Changes to a minibinder against a bacterial GIY-YIG protein

A phenylalanine on one of the target's helices lies at the heart of the site, with leucines and a methionine nearby and charged residues toward either end. The target is a bacterial GIY-YIG domain-containing protein, and the binder is a helical minibinder of 73 residues. All structures and outcomes here are computed rather than measured, with each shift in binding reflecting how a structure prediction rates that variant's interface.

Target sequence: MTAMSMPSCDELSAIDDIYHSYNERRRSSRNVAGIRKDSDHHNVYVVYLRNPKKDGRAGYYVGMTGLSPERRFENHKNGVKAARVVKRCGERLVPKLYAHLNPMPYAKAKEMEVFLADSLRKRGYVVYGGH

Starting binder: QEELKSMAQEMLMRLAIEINIYLEDPDAFRDPEEIAKLRSLVAGFEAIAPTGPVSEAMRRAVREAKRRLREAQ

Backbone model:
């Protein structure tokens, strides 16, 4: 066991909130059971954007692709089916935010794309994509 | 039993996302309210982790978060 403190009442409440949120989403998305049989060939990714709103602040782009994140980012930078903001402002991929998720079935990747974008927005970041 | 492990994995994946977002924010460790939120995320992860499975990437995220939290104390 680490030297980290044991959970407090507030920490246990946060766990309950996360657990209930997960269960509520699962009930609403009952159709995902069939997707477990699909091959895991989709990836989510996050791109760091330099000054996308021209106000000096950083942003992020969240996407999903059947390609590797690296290949998809290259396509963005080369203008191939590119999101304009990624072509203009995309500086680098941020693998720490998504590498543990990939690869996934298509339906799961769509869910994680939305969750990733929403999580970044809750932190106050400007986020493009995530649909 | 397998259903419980699948649910746990999903929850752990989502918790690791949020932990990693905190770790990428240089300002998060300056705000006591944000530090408290990160502690809650780590506690949530550790409560679920025995049900597993947990990837090495997830373990690294939690170890780094715990290290940062100790430094903020």
């Amino acid at each position: 066991m680490t030297a980290m403190s044991m959970p407090s009442c507030d920490e246990l409440s946060a766990i309950d909130d996360i657990y209930h949120s997960y269960n509520e989403r699962r009930r609403s998305s009952r159709n995902v059971a069939g997707i477990r049989k699909d091959s895991d060939h989709h990836n989510v990714y996050v791109v760091y954007l330099r000054n996308p709103k021209k106000d000096g602040r950083a942003g992020y782009y969240v996407g999903m692709t059947g390609l590797s994140p690296e290949r998809r980012f290259e396509n963005h930078k080369n203008g191939v089916k590119a999101a304009r903001v990624v072509k203009r402002c995309g500086e680098r991929l941020v693998p720490k935010l998504y590498a543990h998720l990939n690869p996934m079935p298509y339906a799961k990747a769509k869910e994680m794309e939305v969750f990733l974008a929403d999580s970044l927005r809750k932190r106050g970041y400007v986020v493009y994509g995530g649909h | 039993q397998e259903e419980l492990k699948s649910m746990a994995q999903e929850m752990l994946m989502r918790l690791a996302i949020e932990i990693n977002i905190y770790l990428e924010d240089p300002d998060a460790f300056r705000d006591p309210e944000e530090i408290a939120k990160l502690r809650s995320l780590v506690a949530g992860f550790e409560a679920i982790a025995p049900t597993g499975p947990v990837s090495e990437a997830m373990r690294r995220a939690v170890r780094e978060a715990k290290r940062r939290l100790r430094e903020a104390q």

The binder meets the target mainly through helix 1, whose I17 rests against target L101, F115 and L116. Each variant is made from the parent, the best design so far, and compared with it.

Variant 1. R14A trims a helix 1 arginine that forms a salt bridge with target E111 and lies across M112 and F115. The modelled interaction gets much weaker, and no reliable bound arrangement emerges. Alanine has neither the charge nor the long carbon chain, so it probably gives up both kinds of contact.

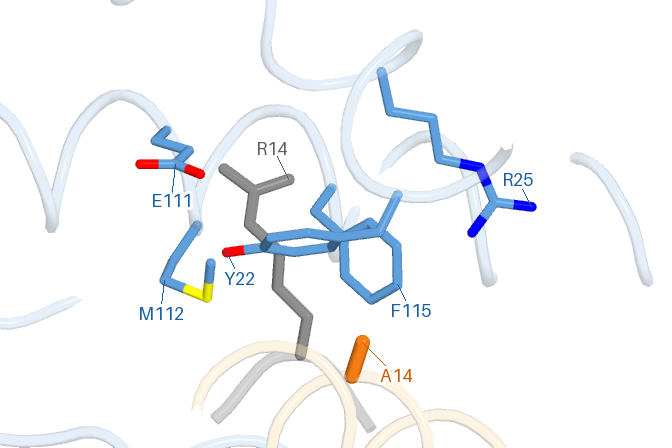
R14A, with the old side chain in gray, the new one in orange, and target Y22, R25, E111, M112 and F115 in blue. In every panel, a dashed line is a polar contact in that particular model; a bond that most other predictions lack is treated as absent in the text.

Variant 2. R14N puts a short, neutral amide in place of the same arginine, beside target E111, M112 and F115. This is predicted to diminish binding greatly. The binder's placement becomes uncertain, suggesting that polarity alone cannot stand in for reach and positive charge.

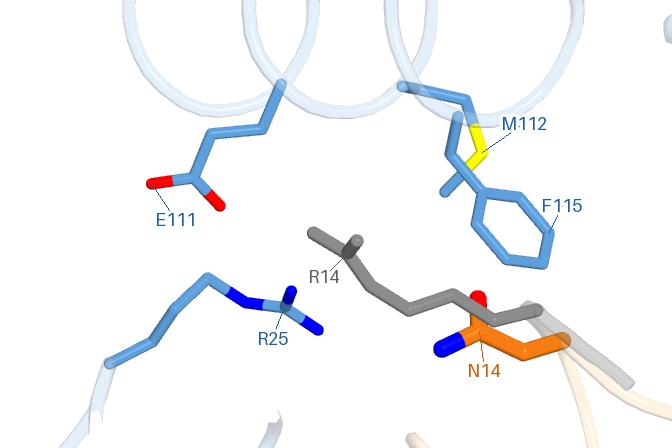
R14N beside target E111, M112 and F115.

Variant 3. M7F/I21A changes two helix 1 residues: M7 only grazes target Y19 and Y22, while I21 nestles among target L97, S119, L120 and R123. The modelled interaction is far weaker, with no dependable pose. Lost isoleucine packing is a plausible cause, though the two changes cannot be separated.

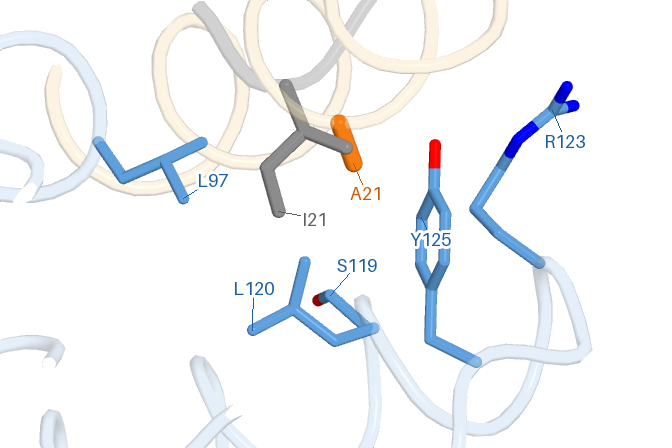
I21A among target L97, S119, L120 and R123.

Variant 4. E18Y replaces a helix 1 glutamate that leans on target F115. The change is predicted to diminish binding. Tyrosine touches target M6 and S119 as well as F115, but the binder moves, perhaps because the ring is too bulky for the original fit.

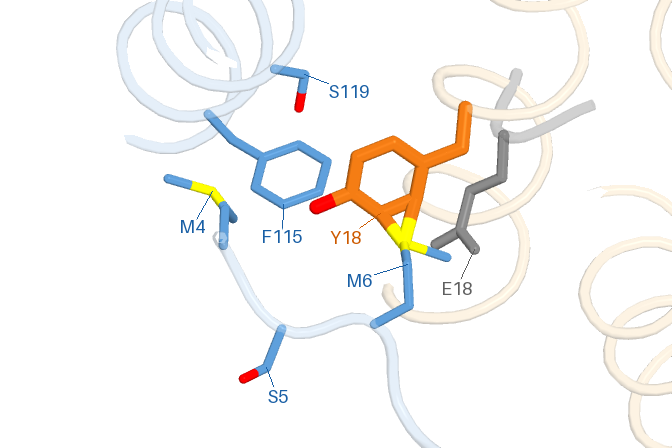
E18Y near target M6, F115 and S119.

Variant 5. R14F/I21Q puts a ring where arginine meets target E111, M112 and F115, and an amide where isoleucine meets target L97 and L120. The modelled interaction weakens sharply, leaving the complex poorly defined. Losing the salt bridge, making a nonpolar contact polar, or both could be responsible.

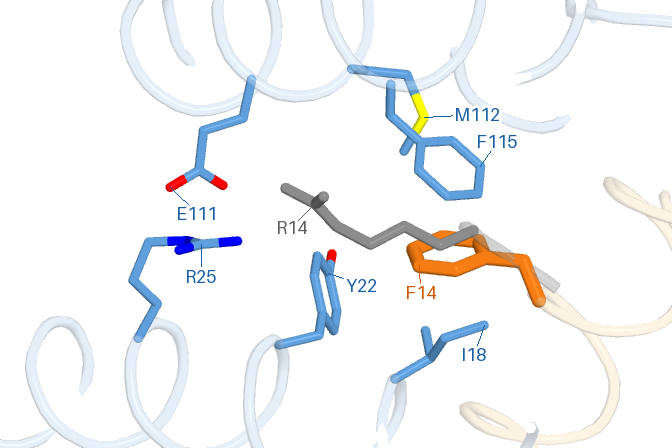
R14F with target I18, Y22, E111, M112 and F115.

Variant 6. M13F alters a helix 1 methionine that contacts target L101 and hydrogen bonds through its backbone to target H100. Predicted binding is greatly diminished. Phenylalanine keeps L101 and reaches target Y19, but the binder is displaced and the hydrogen bond disappears. The rigid ring may prevent the helix from seating close to H100.

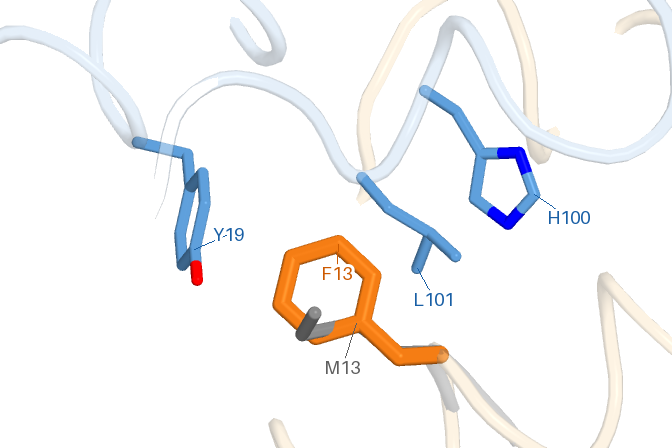
M13F near target Y19, H100 and L101, with the old binder laid onto the new pose.

Variant 7. R14L swaps the arginine that pairs with target E111 and covers M112 and F115 for a purely hydrophobic residue. The modelled interaction gets weaker. Leucine retains M112 and F115 and adds target I18 and Y22, but loses the salt bridge. Elsewhere, binder E10 gains a salt bridge to target R26, while binder E18 and I21 part from target F115 and L97, respectively. The packing leucine preserves may explain why it costs less than alanine or asparagine.

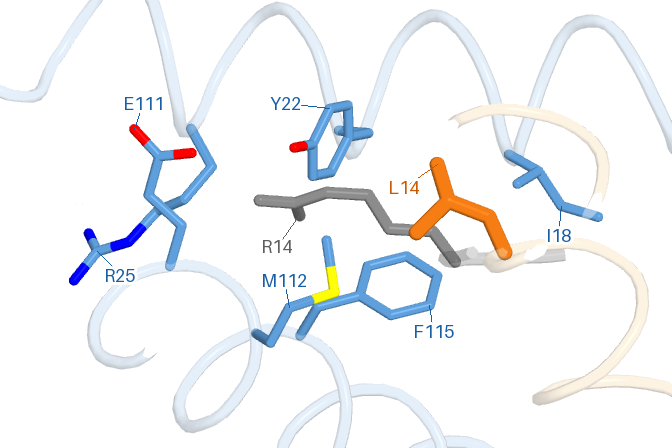
R14L among target I18, Y22, E111, M112 and F115.

Variant 8. R14E/I21K reverses the charge facing target E111 and puts lysine where isoleucine contacts target L120 and R123. The pair is predicted to diminish binding severely. No trustworthy pose results, possibly because each change brings like charges together, although neither is tested alone.

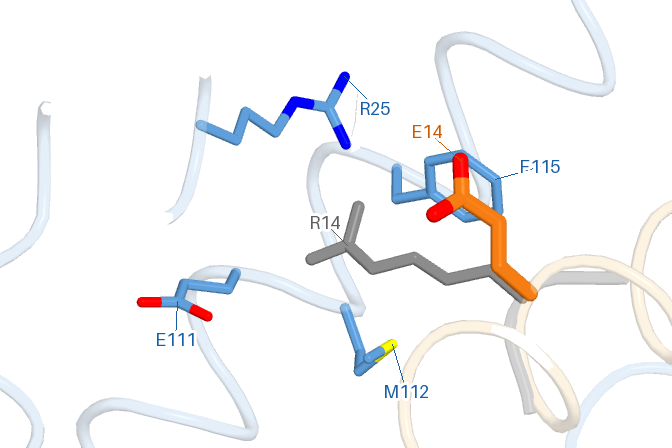
R14E laid onto the earlier design's pose, with target E111, M112 and F115.

Variant 9. S6Y enlarges a helix 1 serine that has no consistent contact with the target. The modelled interaction weakens. The new ring lies against target Y22, an added contact that does not explain the decline.

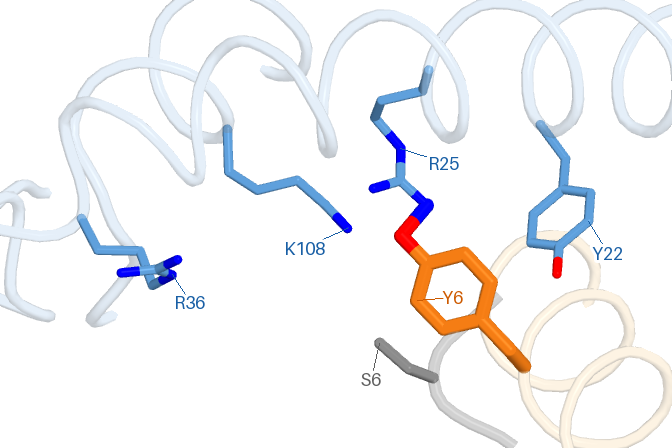
S6Y near target Y22, R25, R36 and K108.

Variant 10. R14K exchanges the arginine at target E111, M112 and F115 for another long, basic residue. This is predicted to boost binding, and the variant becomes the parent. Lysine keeps both the salt bridge and the packing. Its smaller charged tip may fit more easily, but its unchanged partners leave the reason open.

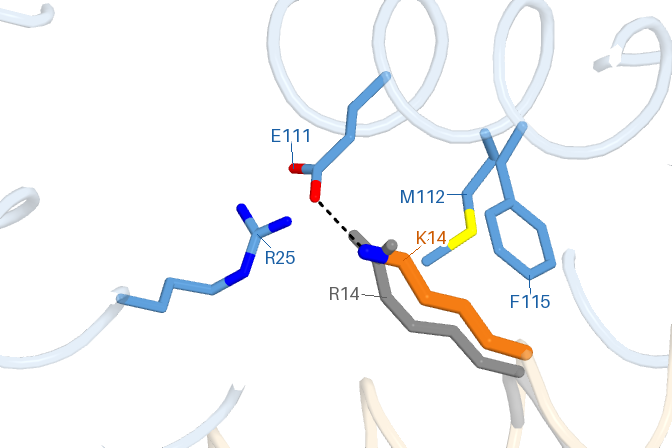
R14K beside target E111, M112 and F115.

Variant 11. E18D shortens a glutamate that, in the new parent, rests on target F115 and hydrogen bonds to S119. The modelled interaction gets weaker. Aspartate makes both contacts from a shifted pose, so the helix may have to move to accommodate the shorter reach.

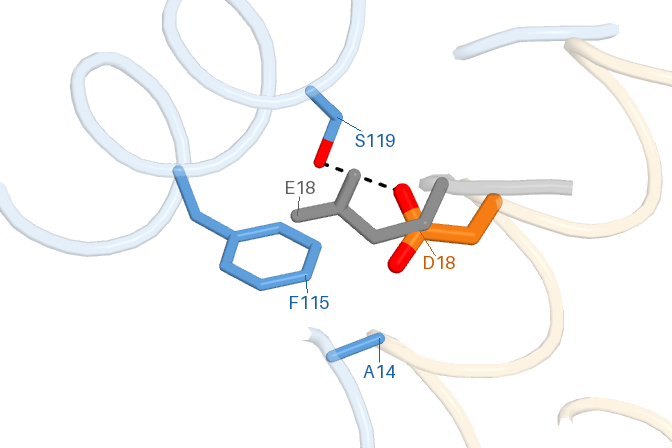
E18D with target A14, F115 and S119.

Variant 12. K14L/I21W removes the lysine paired with target E111 and enlarges the isoleucine lying against target S119, L120 and R123. Predicted binding diminishes steeply, and the binder cannot be placed reliably. Leucine at position 14 still allows a defined complex in variant 7, which hints that tryptophan adds a problem of its own, perhaps crowding.

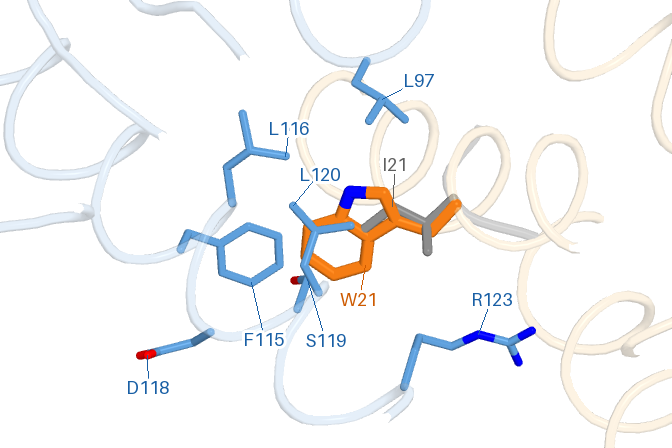
I21W laid onto the earlier design's pose, with target L97, S119, L120 and R123.

Variant 13. P32I/R39Y changes two helix 3 residues, neither in regular contact with the target. The modelled interaction becomes much weaker, without a convincing bound arrangement. Direct contacts offer no explanation, though an effect on the binder's own fold is possible.

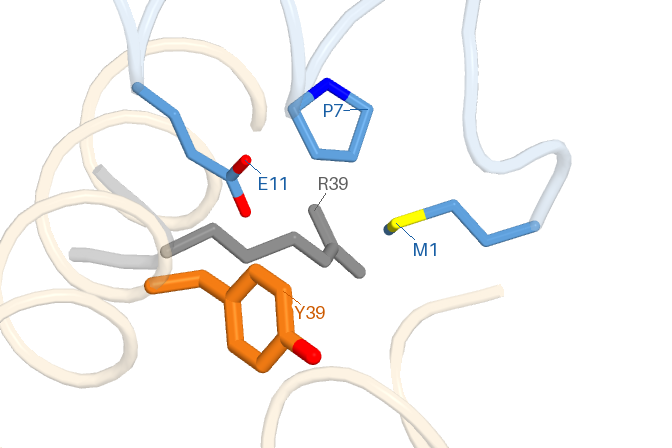
R39Y laid onto the earlier design's pose, with target M1, P7 and E11.

Variant 14. M11F replaces a helix 1 methionine touching target I18 and Y22. Predicted binding is essentially unchanged, so the parent keeps methionine. Phenylalanine holds both contacts and adds target Y19, suggesting that this spot has room for a ring but gains little from one.

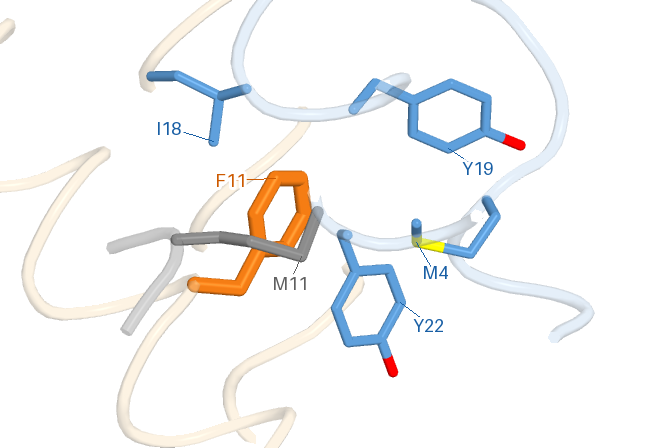
M11F near target I18, Y19 and Y22.

Variant 15. I21R introduces a long, charged side chain where isoleucine sits against target S119, L120 and R123. The modelled interaction gets far weaker, and the pose is no longer credible. Arginine probably suits neither the nonpolar surface of L120 nor the positive charge of R123.

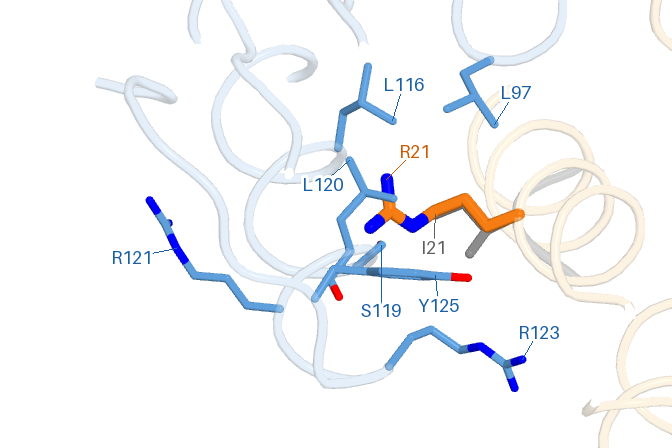
I21R laid onto the earlier design's pose, with target L97, S119, L120 and R123.

Variant 16. A57L extends a helix 4 alanine that touches target H100. The modelled interaction gets stronger, and L57 joins K14 in the parent. The pose adjusts, with leucine covering target A99 as well as H100. The larger side chain likely fills open space at this edge of the interface.

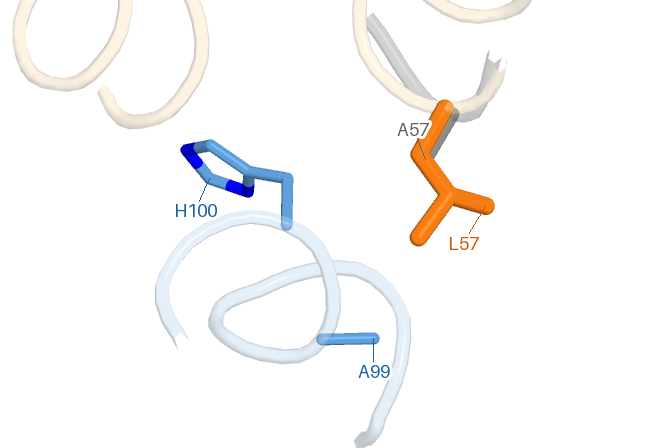
A57L beside target A99 and H100.

Variant 17. E10T/M13L changes two residues a turn apart on helix 1. E10 forms a salt bridge with target K108 but lies near the like-charged target E111, while M13 contacts target L101 and M112 and makes the backbone hydrogen bond to H100. Together the changes are predicted to boost binding, and both pass into the parent. In a shifted pose, T10 hydrogen bonds to K108, L13 keeps methionine's contacts and also presses against H100, and binder K14 adds packing with E111. Relief of charge repulsion and a closer hydrophobic fit are both plausible, but neither change can be credited alone.

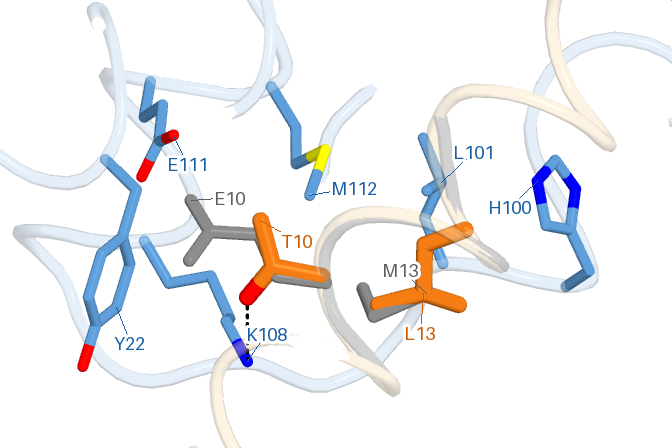
E10T/M13L near target H100, L101, K108, E111 and M112, with the old binder laid onto the new pose.

Variant 18. A16T adds a hydroxyl and a methyl group to a helix 1 alanine facing target H100. The modelled interaction stays about level, and the parent is retained. Threonine still touches H100, but the binder shifts and its M58 loses contact with that histidine, so the extra bulk may simply redistribute the packing.

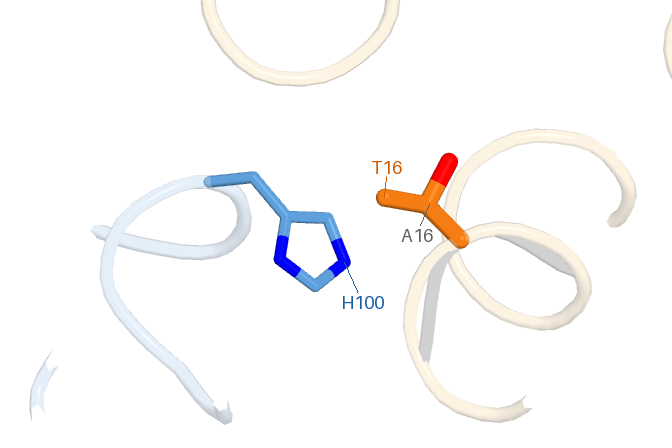
A16T beside target H100, with the old binder laid onto the new pose.

The best design overall is variant 17, which carries E10T/M13L/R14K/A57L. Its interface is confidently predicted, and its modelled interaction is much stronger than that of the starting binder.

Final binder: QEELKSMAQTMLLKLAIEINIYLEDPDAFRDPEEIAKLRSLVAGFEAIAPTGPVSELMRRAVREAKRRLREAQ

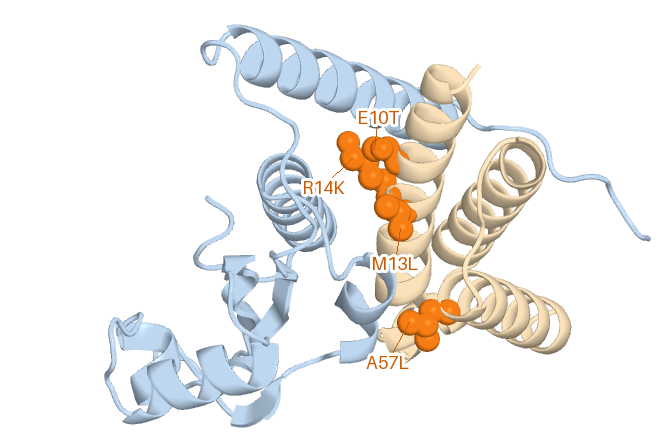
The whole final complex, with the target in pale blue, the binder in pale orange, and side chains that differ from the start as orange spheres.

For this target, the predictions favor a helix that lays medium-sized aliphatic side chains along the nonpolar surface. Binder L13 meets target H100, L101 and M112, binder I17 covers target L101, F115 and L116, and binder I21 fits among target L97, S119, L120 and R123. Binder position 14 does best with a long, positive side chain that pairs with target E111 while lying across M112 and F115, with lysine ahead of arginine.

Around this core, the predictions prefer glutamate at binder position 18, reaching target F115 and S119, and leucine at 57, over target A99 and H100. Neutral threonine at binder position 10, facing target K108, is favored at least in combination with L13. Binder Y22, D25 and E34 make polar contacts with target R123, and binder N20 bonds to the backbone of target K96, although these positions, like I17, remain untested.

The predictions argue against short or uncharged residues at binder position 14, arginine at 21, phenylalanine at 13, and tyrosine or aspartate at 18. Every paired change that removes I21 also fares much worse. None of the variants that introduce an aromatic ring improves predicted binding, even when the ring makes new contacts, and residues away from the interface cannot be assumed free to change.